# Substitutions in a minibinder against ribonuclease Sa

The site on the bacterial guanyl-specific ribonuclease Sa posed a mixed chemical problem: formed mostly by loops, it placed aromatic rings beside charges of both signs and exposed backbone. A binder had to cover the rings while leaving the polar groups with hydrogen-bond partners.

Target sequence: MALTAASSVFLGANATARETAPSVTDQMATVSVAELPREAQRTLTLIAQGGPFPYAKDGITFGNYEKRLPKMPRGYYHEYTVPTPGARNRGARRIICGGNQRAVDPCYYTQDHYNSFERIRE

Starting 64-residue minibinder: MTIEEKIAKLDKEFGGQIRRAYERLMKKNPGAKAKYEAKLDIAAKIVDDDIDSDEKRKILKELE

Modelled complex:
């Protein structure tokens, strides 16, 4: 789903067509790294370093079953905990990144336990 | 807790999907209310813990 039919063929030189055919990711709200909570910024740093991670489930596959992120092969997305200050558990904050396990682009941030996502930019 | 309160608690996790599933069930099979409530009780205990996306999906599949 990262590609709509409107966006898949005209990646090159056609500036007007590119700007008039929004993809799913163009309709998703975005957030810059600087706008993220400090805990999320720290998690991005750990992802880029390859860990170590504080939670046993950090780095597991995210299945994208609700199809809220662009469609990709199984195993493409991984999820990571963003700690919630004061919580007794992992809380509801996560970062999902695609590609290899050290990749930090594309990454998505959820603060409602996978119900909605913002695309992380920068 | 009433069944409505259980649905509201779970929908903090599932974003309204449980209420919609319950409404569909009551239209098609209102006699299953008590059995569905038992599933809600189990689900409510599970979501109080540290669940990942796979565990969350499994719970939803039981309730939809």
């Amino acid at each position: 789903m990262a590609l709509t039919a409107a966006s898949s063929v005209f990646l090159g030189a056609n500036a007007t067509a590119r700007e008039t055919a929004p993809s799913v990711t163009d309709q998703m709200a975005t957030v810059s790294v600087a706008e993220l909570p400090r805990e999320a910024q720290r998690t991005l740093t750990l992802i880029a370093q390859g860990g170590p991670f504080p939670y046993a489930k950090d780095g597991i596959t995210f299945g994208n079953y609700e199809k809220r992120l662009p469609k990709m092969p199984r195993g493409y997305y991984h999820e990571y905990t963003v700690p919630t200050p004061g919580a007794r558990n992992r809380g509801a904050r996560r970062i999902i990144c695609g590609g290899n396990q050290r990749a930090v682009d594309p990454c998505y941030y959820t603060q409602d336990h996978y119900n909605s996502f913002e695309r992380i930019r920068e | 807790m009433t069944i409505e309160e259980k649905i509201a608690k779970l929908d903090k996790e599932f974003g309204g999907q449980i209420r919609r599933a319950y409404e569909r069930l009551m239209k098609k099979n209102p006699g299953a209310k008590a059995k569905y409530e038992a599933k809600l009780d189990i689900a409510a205990k599970i979501v109080d813990d540290d669940i990942d996306s796979d565990e969350k999906r499994k719970i939803l599949k039981e309730l939809e």

All structures and outcomes came from computation, not laboratory measurement. In the starting model, the binder met the target through Glu13 in helix 1, a loop at positions 50–52, and the beginning of helix 4. Each mutant was made from the running best and compared with it. Residues below are the binder's unless assigned to the target.

(1) D50K+K56E came out behind in the prediction and gave no reliable binding pose. Asp50 had rested against target Asn89 and Arg90, while Lys56 had hydrogen-bonded to target Asn115 and the backbone of target His113. A lysine beside an arginine may have been repelled, and glutamate could not replace a hydrogen-bond donor, but these effects were not separated.

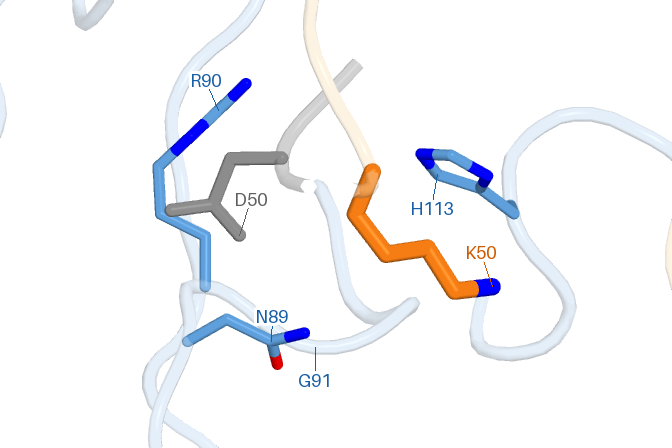
D50K overlaid on the earlier pose near target Asn89 and Arg90, with the old side chain gray, the new one orange and target residues blue. Each close-up shows one of several predicted models, with close polar atoms joined by dashes; the text follows the consensus of the predictions, so the two can differ.

(2) D50G+S53H increased predicted affinity and became the running best. Ser53 had touched target Phe62 and Tyr114; the larger histidine also reached target Tyr65 and hydrogen-bonded to target Glu66. Gly50 gave up the aspartate's packing but bonded to target Arg90 through its backbone. A polar ring plausibly suited this aromatic, polar patch, although either substitution could have contributed.

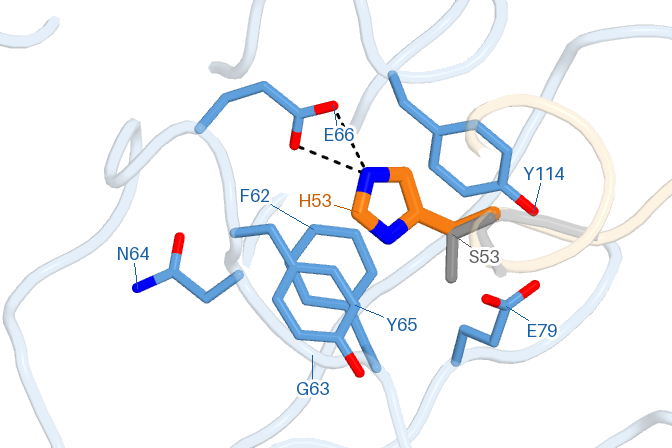
S53H among target Phe62, Tyr65, Glu66, Glu79 and Tyr114.

(3) With E13T, computed binding went up, and the substitution was kept. Like glutamate, threonine lay against target His113, hydrogen-bonded to it, and made a backbone bond to target Asn115. These unchanged contacts did not explain the gain.

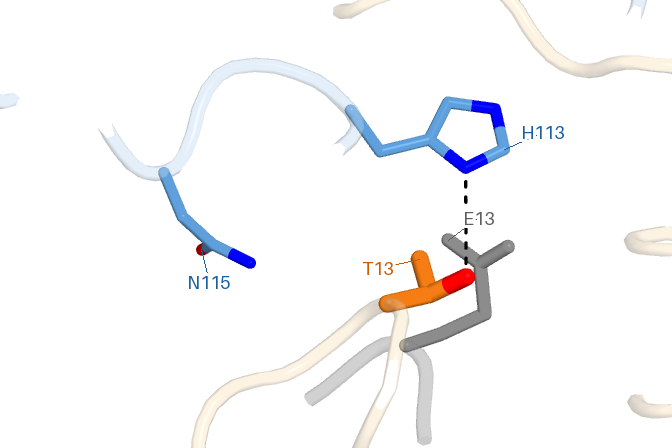
E13T beside target His113 and Asn115.

(4) D52P was strongly disfavored by the calculation. Asp52 had packed against target Lys57 and Ile60 and formed a salt bridge with the lysine, whereas the mutant could not be placed with confidence. Proline restricts the backbone and lacks an amide hydrogen, so it may have distorted the loop.

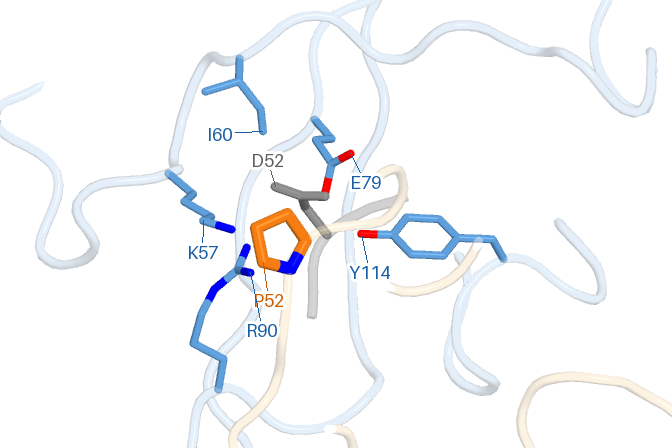
D52P overlaid on the earlier pose near target Lys57 and Ile60.

(5) For H53I+E55Y, predicted affinity decreased sharply, and no dependable complex emerged. The pair removed both the histidine ring lying among the target's aromatics and the salt bridge from Glu55 to target Lys57. Branched, nonpolar isoleucine was probably a poor replacement for a flat, hydrogen-bonding ring.

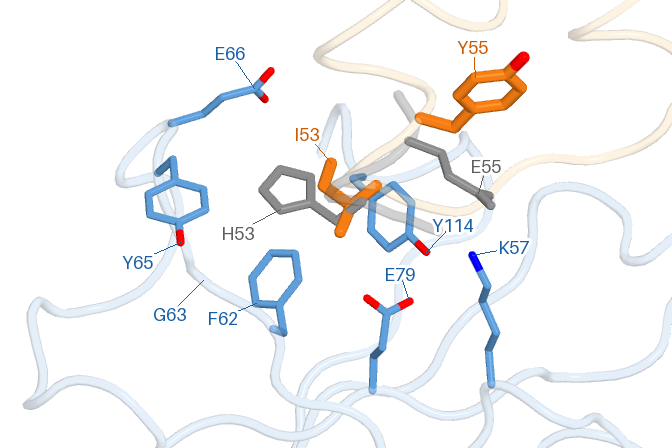
H53I+E55Y with target Lys57, Phe62, Tyr65 and Tyr114.

(6) D49N+R57H was predicted to stabilize the complex and was carried forward. In helix 3, Asp49 had only grazed target Asn89 and Arg90, and Asn49 had no persistent partner. His57 lay against target Tyr65, as arginine had. The gain may have come through neighbors: Asp54 now packed against and hydrogen-bonded to that tyrosine, and His53 reached target Asn64.

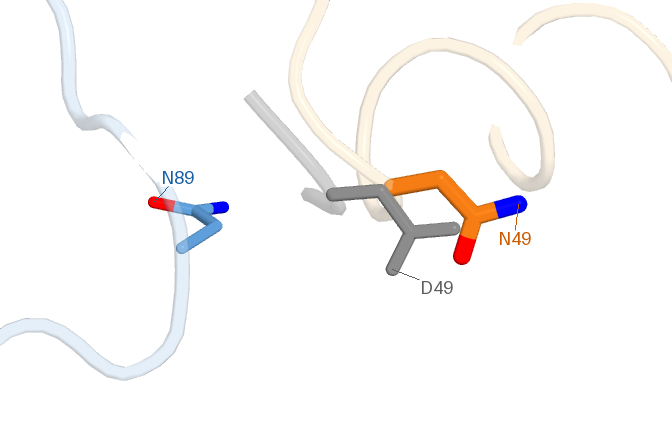
D49N near target Asn89.

(7) E55K left computed binding essentially unchanged and was not adopted. The salt bridge to target Lys57 disappeared, while His53 traded contact with target Asn64 for target Gly63 and the backbone of target Tyr65. Either the salt bridge was worth little or this shift compensated for it.

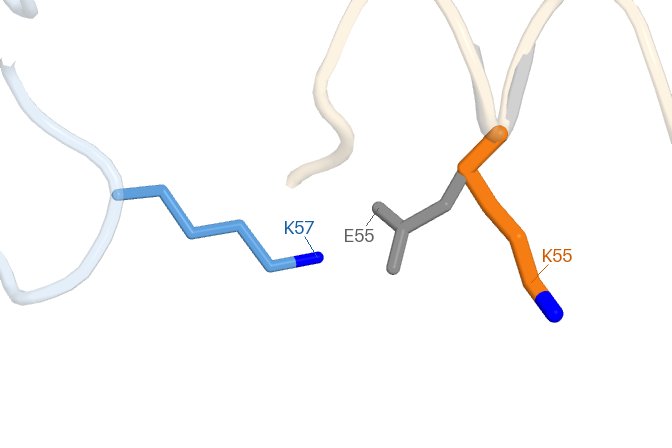
E55K near target Lys57.

(8) The calculation favored D52T+K58A, which became the running best. Thr52 still packed against target Lys57 and Ile60, without the salt bridge, and position 58 had no lasting contact before or after. The backbones of Gly50 and Ile51 gained hydrogen bonds to target Lys57 and Tyr114, respectively, and Thr13 regained its bond to target His113, which had lapsed. A better-seated loop may have outweighed the lost charge pair.

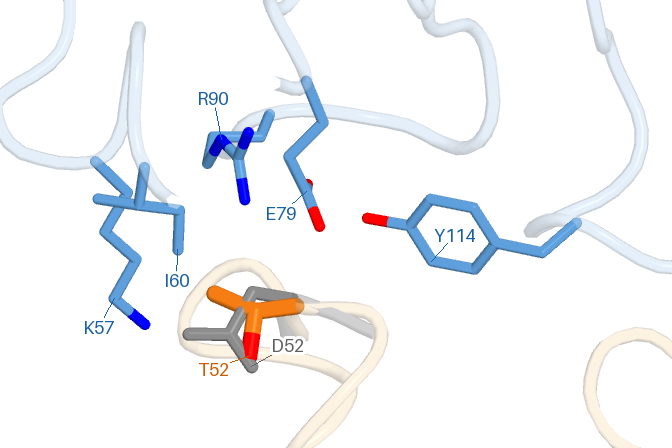
D52T with target Lys57, Ile60 and Tyr114.

(9) E37D+D48A+D54N came out far behind in the prediction, with an uncertain pose. Glu37 had made no steady contact, but Asp48 had formed a salt bridge with target Arg88, and Asp54 had bonded to target Tyr65. Disturbing either interaction, or weakening helix 3 with aspartate at position 37, could have been responsible.

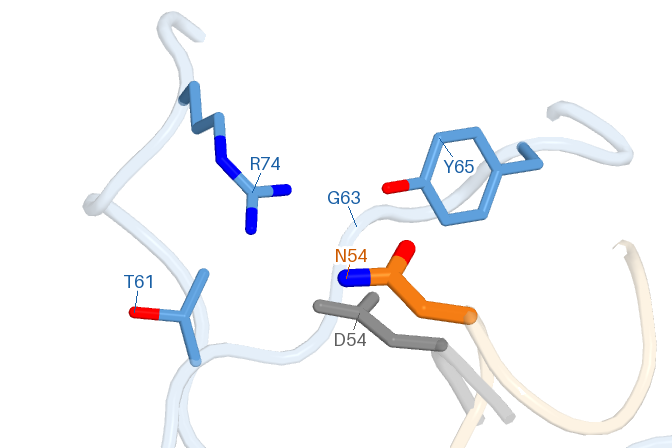
D54N overlaid on the earlier pose near target Thr61, Gly63 and Tyr65.

(10) L25V was predicted to destabilize the complex greatly. Neither side chain at this helix 2 position engaged the target, yet Thr13 lost its contacts with target His113 and Asn115, while Ile51, Asp54 and Lys56 gained others. Valine, shorter and less suited to helices, may have altered the fold and displaced helix 1.

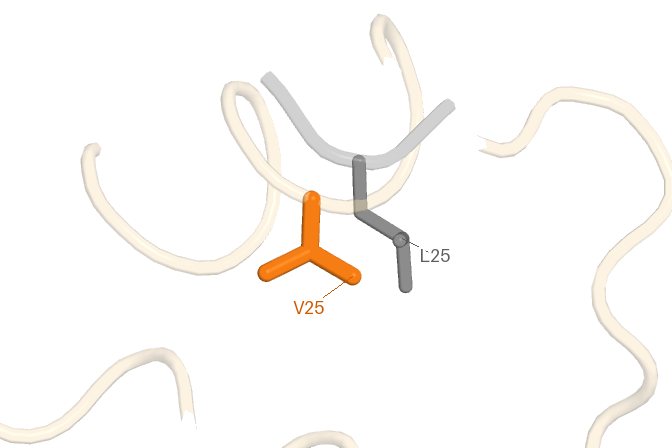
L25V, with the earlier binder overlaid on the new pose.

(11) Computed binding went down with R19Q. Neither residue at this helix 2 position made lasting contact with the target, so the interface offered no explanation.

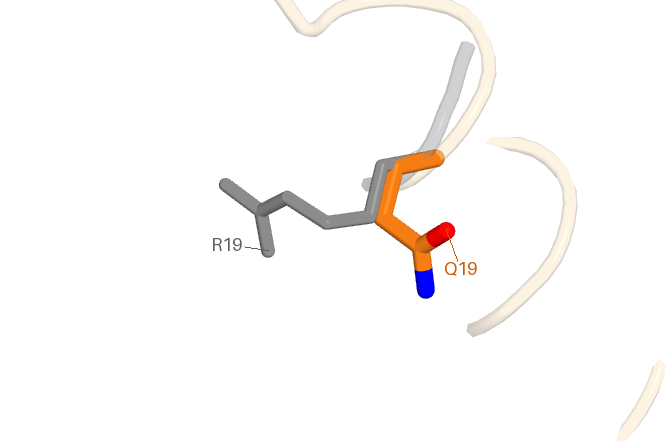
R19Q, with no target residue close enough to be drawn.

(12) K12G caused a large decrease in predicted affinity and left the binder's placement unresolved. Lys12 had only brushed target Asp112 and Asn115. Flexible glycine may instead have loosened helix 1, directly beside Thr13.

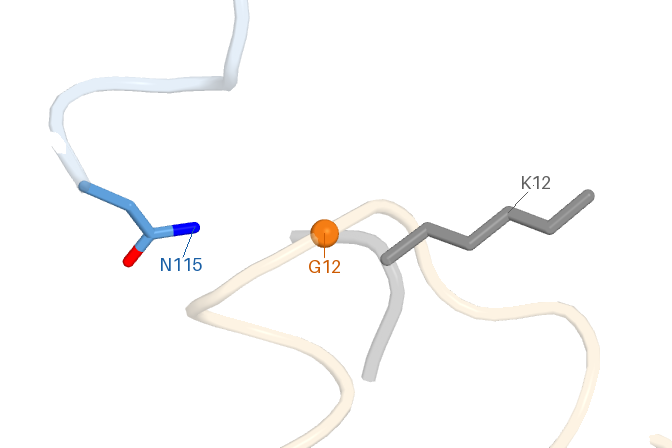
K12G overlaid on the earlier pose near target Asn115.

(13) K27A+I42K came out about level in the prediction, and the running best stood. These positions, in helices 2 and 3, had no regular target partners in either design.

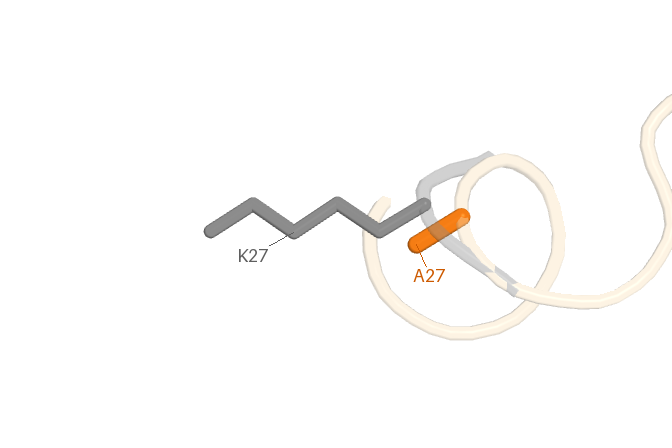
K27A, with no target residue close enough to be drawn.

(14) The calculation strongly disfavored K45E+D54N. Asn54 exchanged the aspartate's contacts with target Tyr65 for hydrogen bonds to the backbone of target Thr61 and Gly63, and Thr13 lost its bond to target His113. Position 45 did not engage the target, although reversing its charge may have perturbed helix 3.

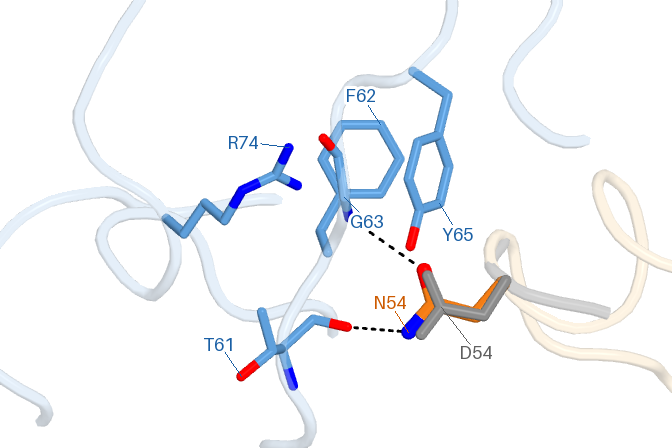
D54N with target Thr61, Gly63 and Tyr65.

(15) A21L+I42K+D54N came out ahead in the prediction, and all three substitutions were retained. Asn54 again bonded to the backbone of target Thr61 and Gly63, but this time stayed against target Tyr65. His53 gained a bond to the backbone of target Asn64, losing its packing with target Tyr65 and its bond to target Glu66. Positions 21 and 42 lay outside the interface. Since D54N also occurred in mutants 9 and 14, and I42K in mutant 13, the benefit could be assigned only to the combination.

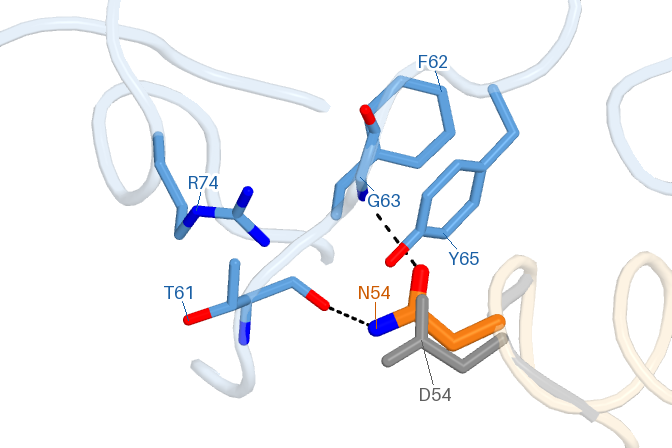
D54N beside target Thr61, Phe62, Gly63 and Tyr65.

(16) With D48H+H53L, computed binding went down steeply, and no trustworthy pose was found. Asp48 had bonded through its backbone to target Asn89. His53 had nestled against target Phe62, Gly63, Asn64 and Tyr114 and made side-chain hydrogen bonds that leucine could not supply. The result echoed mutant 5, though neither mutant changed position 53 alone.

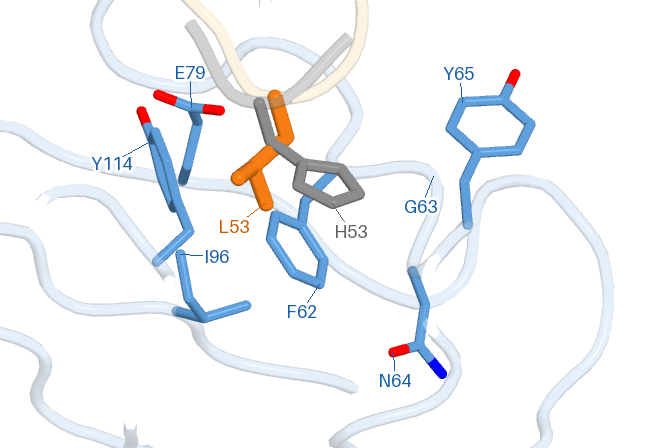
H53L overlaid on the earlier pose among target Phe62, Asn64, Tyr65 and Tyr114.

(17) F14I+N49I decreased predicted affinity by a wide margin. Ile49 lost the backbone bond that Asn49 had by then formed with target Lys57, and only skimmed target Asn89 and His113. Ile51 and Thr52 gained contacts, but Thr13 separated from target His113 and Asn115. Phe14 had scarcely reached the target, so its ring may have served to position helix 1.

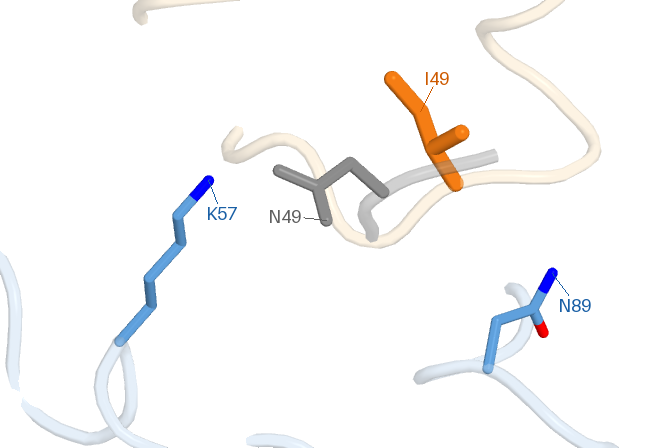
N49I near target Lys57 and Asn89.

Mutant 15 was the best overall, far ahead of the start in the prediction and with a confidently modelled interface. It carried E13T+A21L+I42K+D49N+D50G+D52T+S53H+D54N+R57H+K58A.

Final sequence: MTIEEKIAKLDKTFGGQIRRLYERLMKKNPGAKAKYEAKLDKAAKIVDNGITHNEKHAILKELE

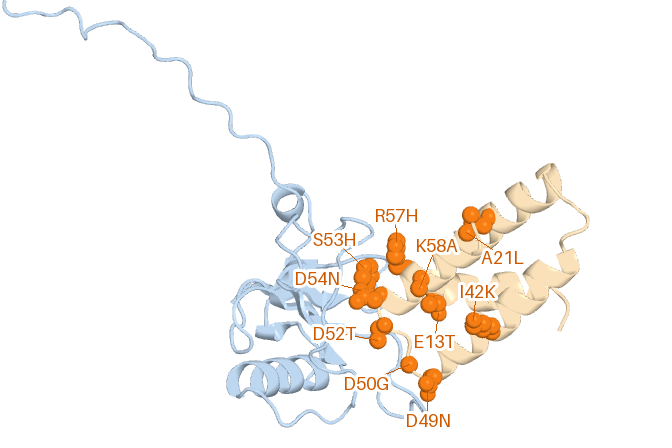
The final complex, with the target pale blue, the binder pale orange and side chains differing from the start as orange spheres.

Taken together, the predictions favored a polar ring, histidine, at position 53 against target Phe62 and Tyr114. They also favored a loop with glycine at 50 and threonine at 52, whose backbone bonded to target Lys57, Arg90, Arg94 and Tyr114. In the preferred helix 4, Asn54 and His57 covered target Tyr65, and Asn54 and Lys56 offered hydrogen bonds to the target's backbone. Most of these preferences rested on combined substitutions; the clearest isolated gain was small, polar threonine at 13, beside target His113. Salt bridges to target Lys57 appeared individually dispensable.

The predictions disfavored proline at 52, mutants with aliphatic side chains at 53, and the paired charge reversals at 50 and 56. They also favored retaining Lys12, Arg19, Leu25 and possibly Phe14, which made little or no target contact but may have held the binding residues in place.